Mutating a minibinder against a Devosia invasion associated locus B family protein

The target was an invasion associated locus B family protein from unclassified Devosia: MLGGLLLLALVTGPVSAQDAPVAAEPLQIGPANDSPQPWAINCSNEVGRDTIVCTMTQALVARDSNQRIIAATIYRPSPDAAALLRINLPHGILLQQGVDVSIDAGAPTRVPITIADQNGSYATLELTADLLVALQGGGLVTFGVKAANGEAVGFQLSLKGFTSAFAKL

The starting binder had 65 residues: DDDDLELIIEVYKDKKGKLPEFHAIYNNPKPIPLTKEQIEFLLSKGFTKKMIDQLIKKGILEVIN

Structure prediction before any mutation:
Amino acid sequence: MLGGLLLLALVTGPVSAQDAPVAAEPLQIGPANDSPQPWAINCSNEVGRDTIVCTMTQALVARDSNQRIIAATIYRPSPDAAALLRINLPHGILLQQGVDVSIDAGAPTRVPITIADQNGSYATLELTADLLVALQGGGLVTFGVKAANGEAVGFQLSLKGFTSAFAKL
Amino acid sequence: DDDDLELIIEVYKDKKGKLPEFHAIYNNPKPIPLTKEQIEFLLSKGFTKKMIDQLIKKGILEVIN
């Protein structure tokens, strides 16, 4: 028996874990915003901190350009704060009239548009307890605006999975 | 659909003592099931117990055998 096994065992000796290793490619279990699923949960720590922050987002995207038409992001500005709904709206709307937010056939809440930048206009709504009950029990949320020409325009997002997503914030 | 689970974890350690950068995108209501070996792997990459406990409490992760 001429010891062939000893040679192979020695060759495999020092297999070390990679020392520098950036997992440059993240572990991915499904696509973020090109999934048909309505709410994307984004969780991260701030650089150098061990506190995890999660947000939830849904967007409508133009079919031809893949440009976002609108987006709704829900987040807590601090761990104990009421959650906020930040609405990103396209250019070309009458800003002074704000955005009407309604759940299903419910009465709208008018929200001021307070910021505009290269990517559109923004309104922020505090999610009170009553509003959360409506969102968690609802099927659709509608954002109503007026276009610059005075035409009423509504954007709808699905509330499917809202309760499960919000619980993670 | 309940089976459409996405978790992207960017984990790297390029300097001693730095916390890893963690980023997860998650669009499934169910927690991501991780074994104890996978949890130990995250800890070995510099995740803290506090980070792991937060992800479990938030319903992002769960530990399985």

Every structure and every effect on binding described here was predicted by computation, not measured.

1. The first variant combined Leu5→Glu and Glu6→Pro in the binder's opening loop, where Leu5 had grazed target Ile29 and Glu6 had hydrogen-bonded to target Gln28. The pair improved predicted binding. Glu5 made a backbone hydrogen bond with target Asn33, Pro6 rested on Gln28, and the binder's first strand gained packing along target Ala24, Leu27 and Ile29. Proline may have stiffened the approach to that strand, but neither mutation was tested alone. This became the parent sequence, the basis for further mutations.

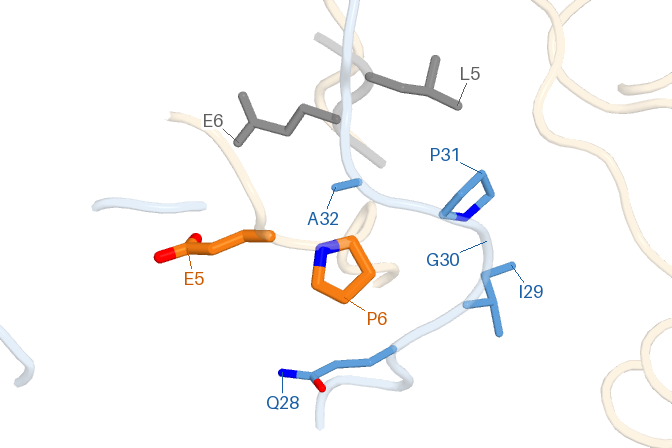
Leu5→Glu and Glu6→Pro near target Gln28 to Ala32, with the old binder laid onto the new pose, old side chains in gray, new ones in orange and target residues in blue. The close-ups each come from a single predicted structure, whose polar contacts are dashed; some don't hold up in repeat predictions, and the text doesn't count them.

2. Glu21→Asp shortened a second-strand side chain that had lain against target Val47. Introduced into this binder, it was a predicted setback. No reliable pose emerged, so any explanation is tentative, but glutamate's extra methylene may have been needed to reach the valine.

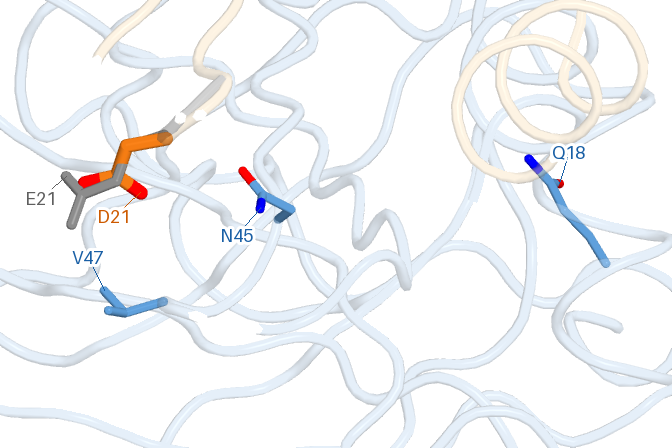
Glu21→Asp with target Gln18, Asn45 and Val47.

3. Next door, Pro20→Ile replaced a residue whose backbone had hydrogen-bonded to target Asn45. The mutation was predicted to be beneficial and joined the parent sequence. Ile20 kept that bond, touched target Pro21 and added a backbone bond with target Gly48, while binder Lys13 paired with target Val22. Unlike proline, isoleucine has an amide hydrogen to donate, which probably helped extend the strand pairing.

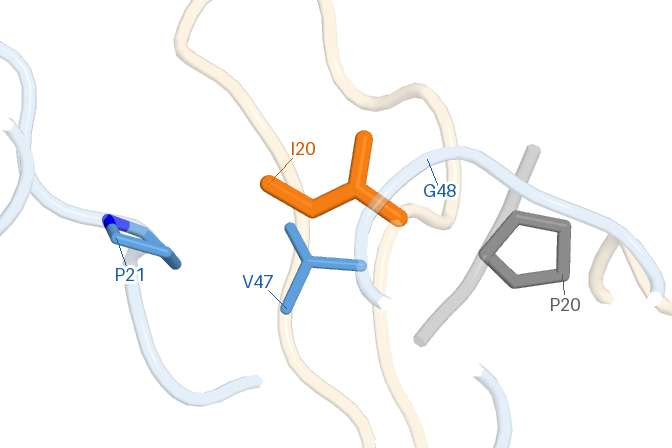
Pro20→Ile with target Pro21, Val47 and Gly48.

4. Ile9→Met altered a first-strand residue paired through its backbone with target Leu27. The binder carrying it roughly matched the parent sequence in predicted binding, and Ile9 stayed. Methionine preserved the bond and added packing on Leu27, suggesting that extra side-chain contact here was worth little.

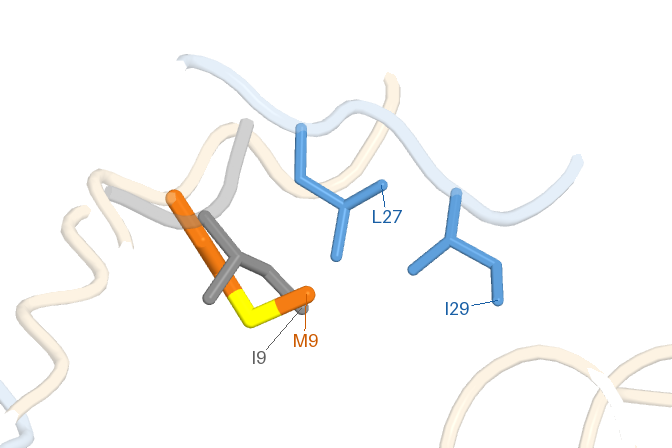
Ile9→Met with target Leu27 and Ile29.

5. Leu34→Tyr came with Lys58→Val. Leu34, in the third strand, had touched target Ile29; Lys58, in the second helix, had lain across target Ile52 and Cys54 and bonded to the backbone of target Leu169. Together they greatly weakened computed binding. Tyr34 still met Ile29, but Val58 hardly reached the target. Losing lysine's long hydrocarbon stem was a plausible cause, although the bulkier tyrosine could also have contributed.

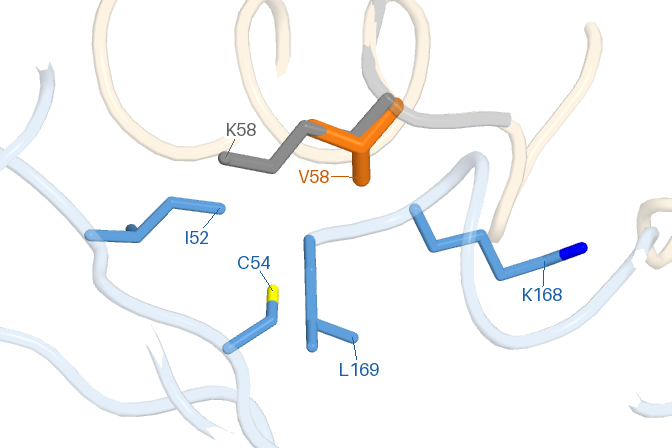
Lys58→Val with target Ile52, Cys54, Lys168 and Leu169.

6. Glu5→Ile and Ile20→Pro changed residues whose backbones had paired with target Asn33 and Gly48, respectively. In this binder they were a setback for modelled binding. Ile5 still made a hydrogen bond to Asn33, but Pro20 gave up the Gly48 bond and the contact with target Pro21. Undoing the earlier gain at position 20 probably accounted for the decline, leaving the effect of Ile5 unknown.

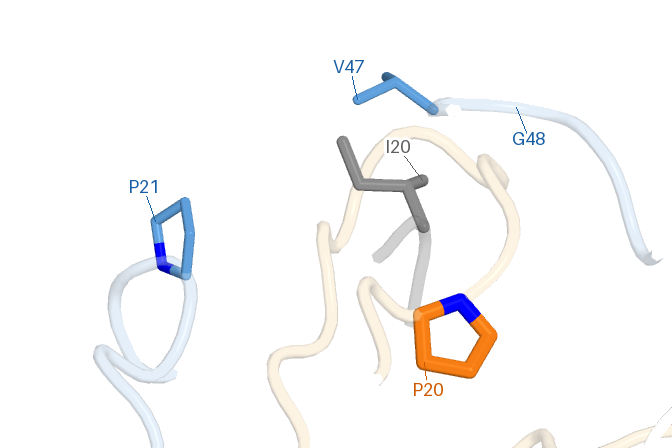
Ile20→Pro with target Pro21, Val47 and Gly48.

7. Tyr26→Lys replaced a second-strand residue that had paired with the backbone of target Ile41 and leaned on both Ile41 and target Lys168. It was predicted to be detrimental. The backbone bond survived, but the packing vanished, along with several contacts elsewhere. A flexible, positive side chain was probably a poor neighbour for a hydrophobic isoleucine and another lysine.

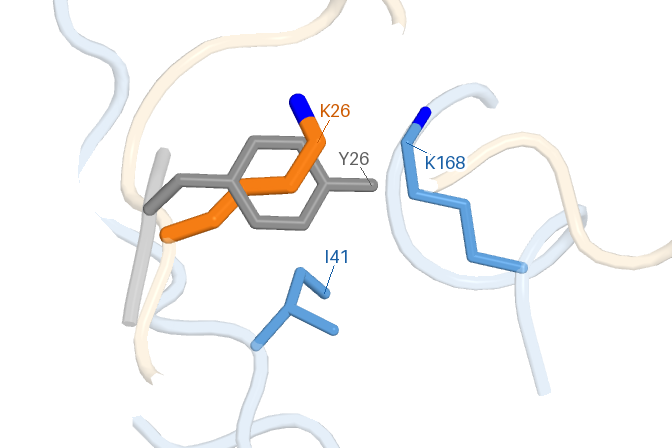
Tyr26→Lys with target Ile41 and Lys168.

8. Ile9→Gln and Ile20→Tyr changed two strands at once. Ile9 had paired with target Leu27, and Ile20 had engaged target Pro21, Asn45 and Gly48. This variant fell far below the parent sequence in predicted binding. The binder shifted, neither new residue held a lasting contact, and the first strand lost backbone bonds to target Val22, Leu27 and Ile29. Either polarity at position 9 or bulk at position 20 may have disturbed the pairing.

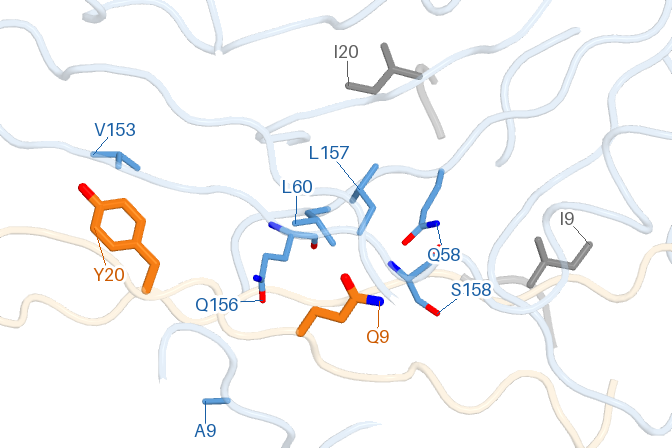
Ile9→Gln and Ile20→Tyr, with the old binder laid onto the new pose and target residues including Gln58, Leu60, Val153 and Gln156.

9. Gln54→Glu put a charge on a second-helix residue that had touched target Ile52 and hydrogen-bonded to the backbone at target Asp50 and Ile52. It had essentially no effect on computed binding and was not kept. Glu54 retained the packing but lost both bonds, as fits a side chain with no hydrogen to donate. New contacts elsewhere, including a backbone bond from binder Glu5 to target Ala32, may have compensated.

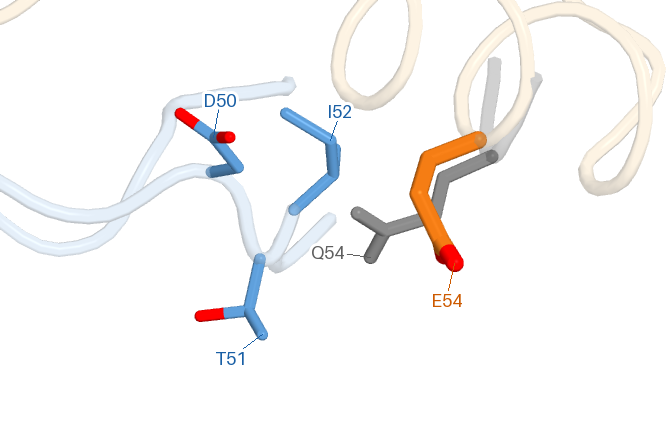
Gln54→Glu with target Asp50, Thr51 and Ile52.

10. Tyr26→Trp was combined with Lys58→Tyr. Tyr26 had rested on target Ile41 and Lys168, and Lys58 had reached target Ile52, Cys54 and Leu169. Introduced together, they were a predicted setback. Trp26 kept its backbone bond but packed against target Asn33 instead, and Tyr58 only brushed Lys168. Neither ring appeared to fill the role of the residue it replaced, though their separate costs were unresolved.

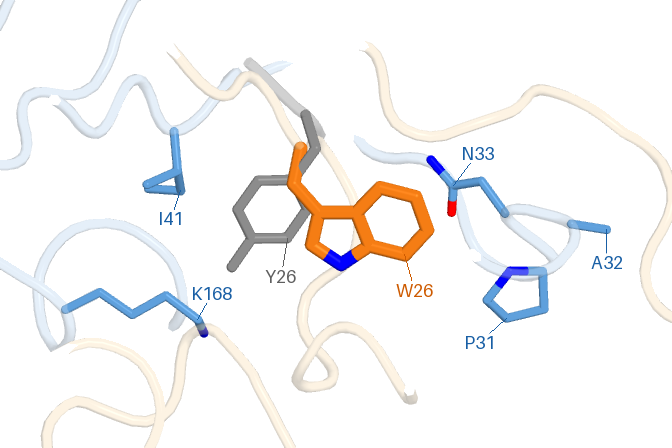
Tyr26→Trp with target Pro31, Ala32, Asn33, Ile41 and Lys168.

11. Val11→Met accompanied Phe22→His. On the first strand, Val11 had paired with target Ala24 and touched target Leu27; on the second, Phe22 had sat against target Ser44, Asn45 and Ile52. The combination was predicted to be severely detrimental. The binder moved, its first strand lost its backbone pairing, Met11 found no stable partner, and His22 kept only a backbone bond to Asn45. A strand-favoring valine, a nonpolar ring, or both probably helped hold the original alignment.

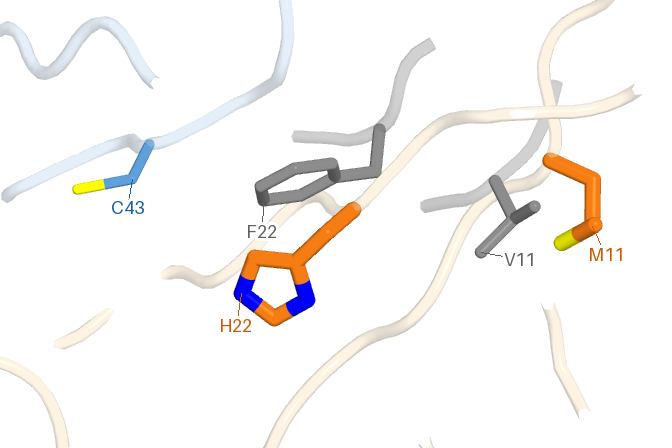
Val11→Met and Phe22→His with target Cys43, the old binder laid onto the new pose.

12. Ala24→Tyr enlarged a second-strand binder residue that had made only backbone contact, with target Cys43. The variant was about level with the parent sequence in modelled binding and was set aside. Tyr24 kept the pairing and added packing on Cys43, but binder Tyr26 lost its packing on target Ile41 and Lys168. One ring's gain seemingly offset the other's loss.

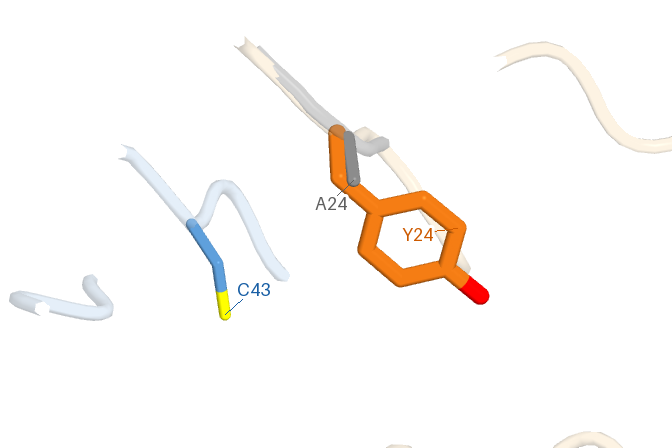
Ala24→Tyr with target Cys43.

13. Ala24→Ile changed the same partner of target Cys43, this time alongside Met51→Arg in the second helix, where methionine had nestled against target Asn45, Asp50 and Ile52. The pair weakened predicted binding. Ile24 kept its backbone bond, and Arg51 kept the packing while adding a salt bridge to Asp50 and a bond to the backbone of target Arg49. However, binder Ile20 and Glu21 lost their respective contacts with target Gly48 and Val47. Arginine may have engaged this target loop at the strand's expense, though Ile24 could not be cleared.

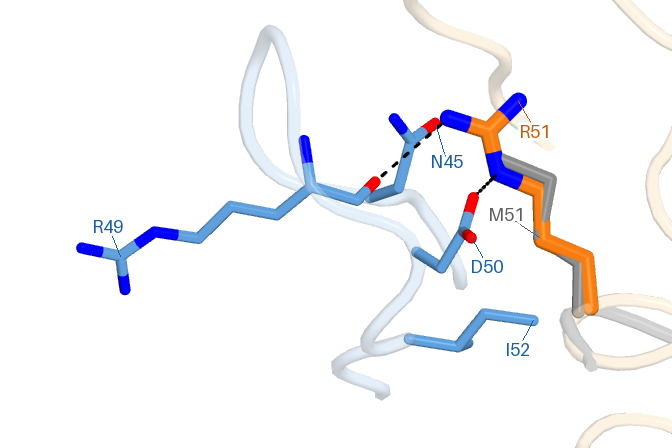
Met51→Arg with target Asn45, Arg49, Asp50 and Ile52.

14. Ile8→Thr placed a hydroxyl on a first-strand residue that had leaned against target Gln28. In this binder it was a large predicted improvement, and it entered the parent sequence. Thr8 kept the packing and hydrogen-bonded to Gln28, while binder Asp3 and Asp4 gained backbone bonds to target Asn33. Threonine probably suited the site because it retained the branched shape that favors strands while offering glutamine a polar neighbour.

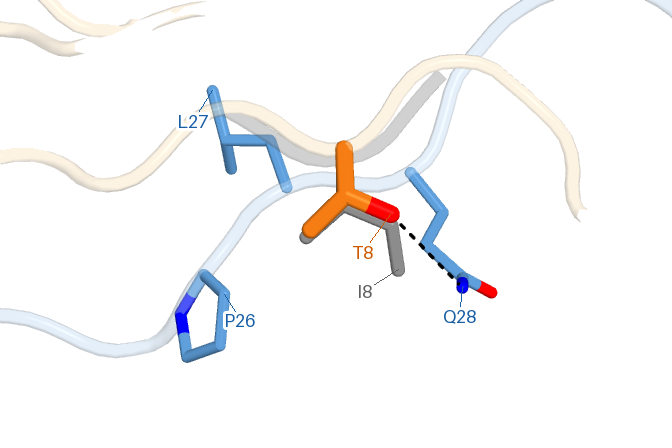
Ile8→Thr with target Pro26, Leu27 and Gln28.

15. Ile32→Tyr enlarged a third-strand residue that had only skimmed target Gly30 and Pro31. It was predicted to be strongly detrimental. Tyr32 made merely glancing contact from target Ile29 to Ala32, and binder Asp3 and Asp4 let go of target Asn33. These changes did not clearly explain so large a drop; perhaps the ring fitted poorly within the binder's own fold.

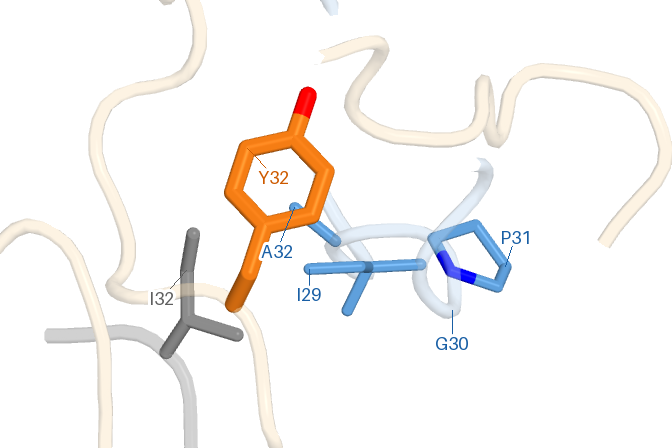
Ile32→Tyr with target Ile29, Gly30, Pro31 and Ala32.

16. His23→Lys and Ala24→Leu changed second-strand neighbours. His23 had rested on target Ser44, and Ala24 had paired with target Cys43. The binder carrying both outperformed the parent sequence in predicted binding and replaced it. Lys23 only grazed the target, and Leu24 simply kept the backbone bond. Farther away, binder Leu7 gained a backbone bond with target Gly30, while binder Asp3 and Asp4 lost contacts. The benefit may have been indirect, and could not be assigned to either mutation.

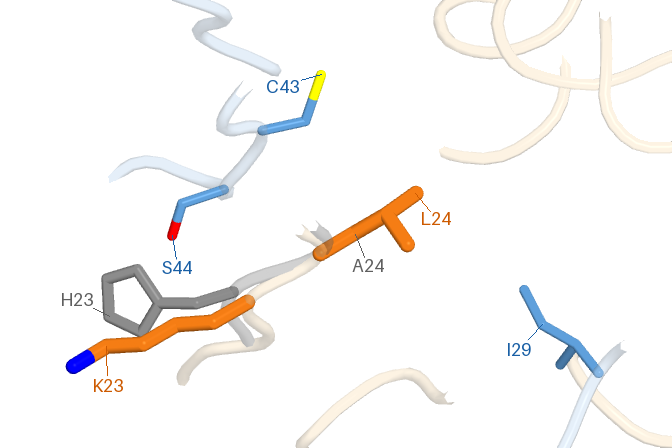
His23→Lys and Ala24→Leu with target Ile29, Cys43 and Ser44.

17. Thr8→Ile came with Met51→Gln. Thr8 had by now been packing against target Leu27 and Gln28, and Met51 against target Asn45, Asp50 and Ile52. The mutations weakened computed binding. Ile8 touched only Gln28, while Gln51 lost Asn45 and bonded to the backbone of target Arg49. Binder Lys13 also lost a salt bridge with target Glu25. Removing the favorable threonine was a likely cause, so this said little about glutamine itself.

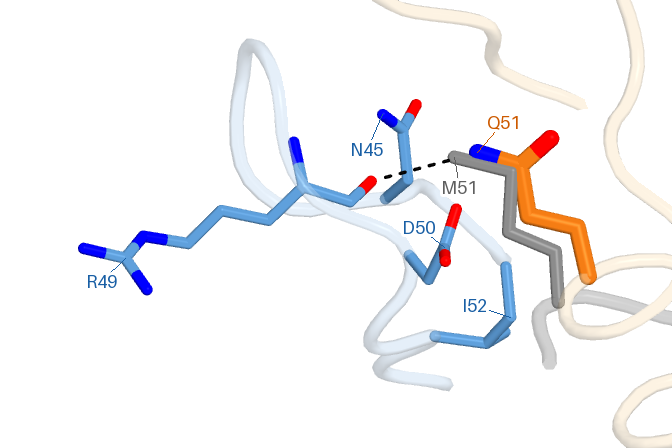
Met51→Gln with target Asn45, Arg49, Asp50 and Ile52.

18. Glu10→Leu removed a first-strand charge that had lightly touched target Ala24 and Glu25. Introduced into this binder, it was a neutral change for predicted binding and was not retained. Leu10 settled against target Ala24 and Pro26, and binder Thr8 regained its hydrogen bond to target Gln28 but traded its packing there and on target Leu27 for Pro26. The gains and losses apparently balanced.

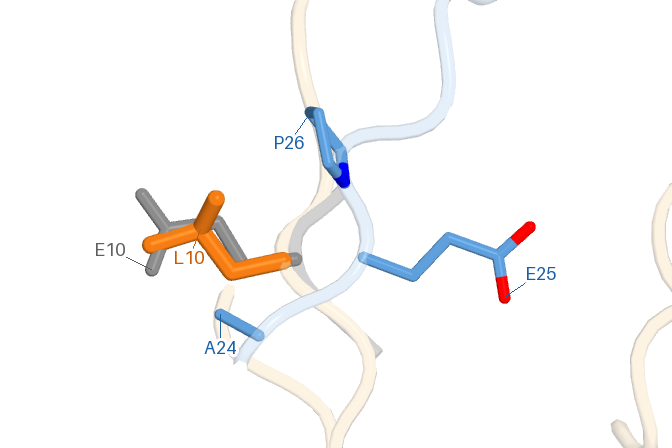
Glu10→Leu with target Ala24, Glu25 and Pro26.

The best design overall was variant 16, which carried Leu5→Glu, Glu6→Pro, Ile8→Thr, Pro20→Ile, His23→Lys and Ala24→Leu. Its interface was modelled with confidence, and it was predicted to bind far better than the starting binder.

Its sequence was: DDDDEPLTIEVYKDKKGKLIEFKLIYNNPKPIPLTKEQIEFLLSKGFTKKMIDQLIKKGILEVIN

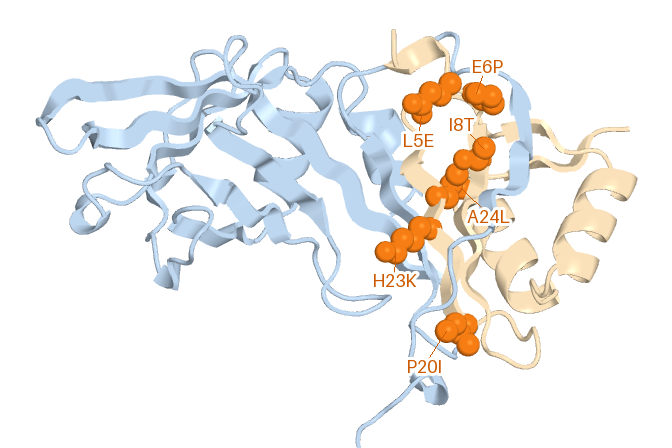
The whole final complex, with the target in pale blue, the binder in pale orange and side chains that differ from the start as orange spheres.

Taken together, the predictions favored a binder that paired its backbone with two stretches of the target. Binder Leu7, Ile9 and Val11 ran along target Glu25 to Gly30, while binder Ile20, Phe22, Leu24 and Tyr26 followed target Ile41 to Gly48. Beside them, binder Met51, Gln54, Leu55 and Lys58 gathered around target Ile52.

Among the binder's side chains, the clearest predicted preferences were for small, polar threonine at position 8, isoleucine with its free backbone amide at 20, glutamate over aspartate at 21, tyrosine over lysine at 26, and isoleucine over tyrosine at 32. Paired mutations suggested, less firmly, keeping hydrophobic residues at 9 and 22, valine at 11, lysine and leucine at 23 and 24, methionine at 51 and a long lysine at 58. The predictions argued against proline at 20 and against combinations that loosened the strand pairing. Extra packing at 9, 10 or 24 brought no computed gain by itself, so a new contact was best judged together with whatever it displaced.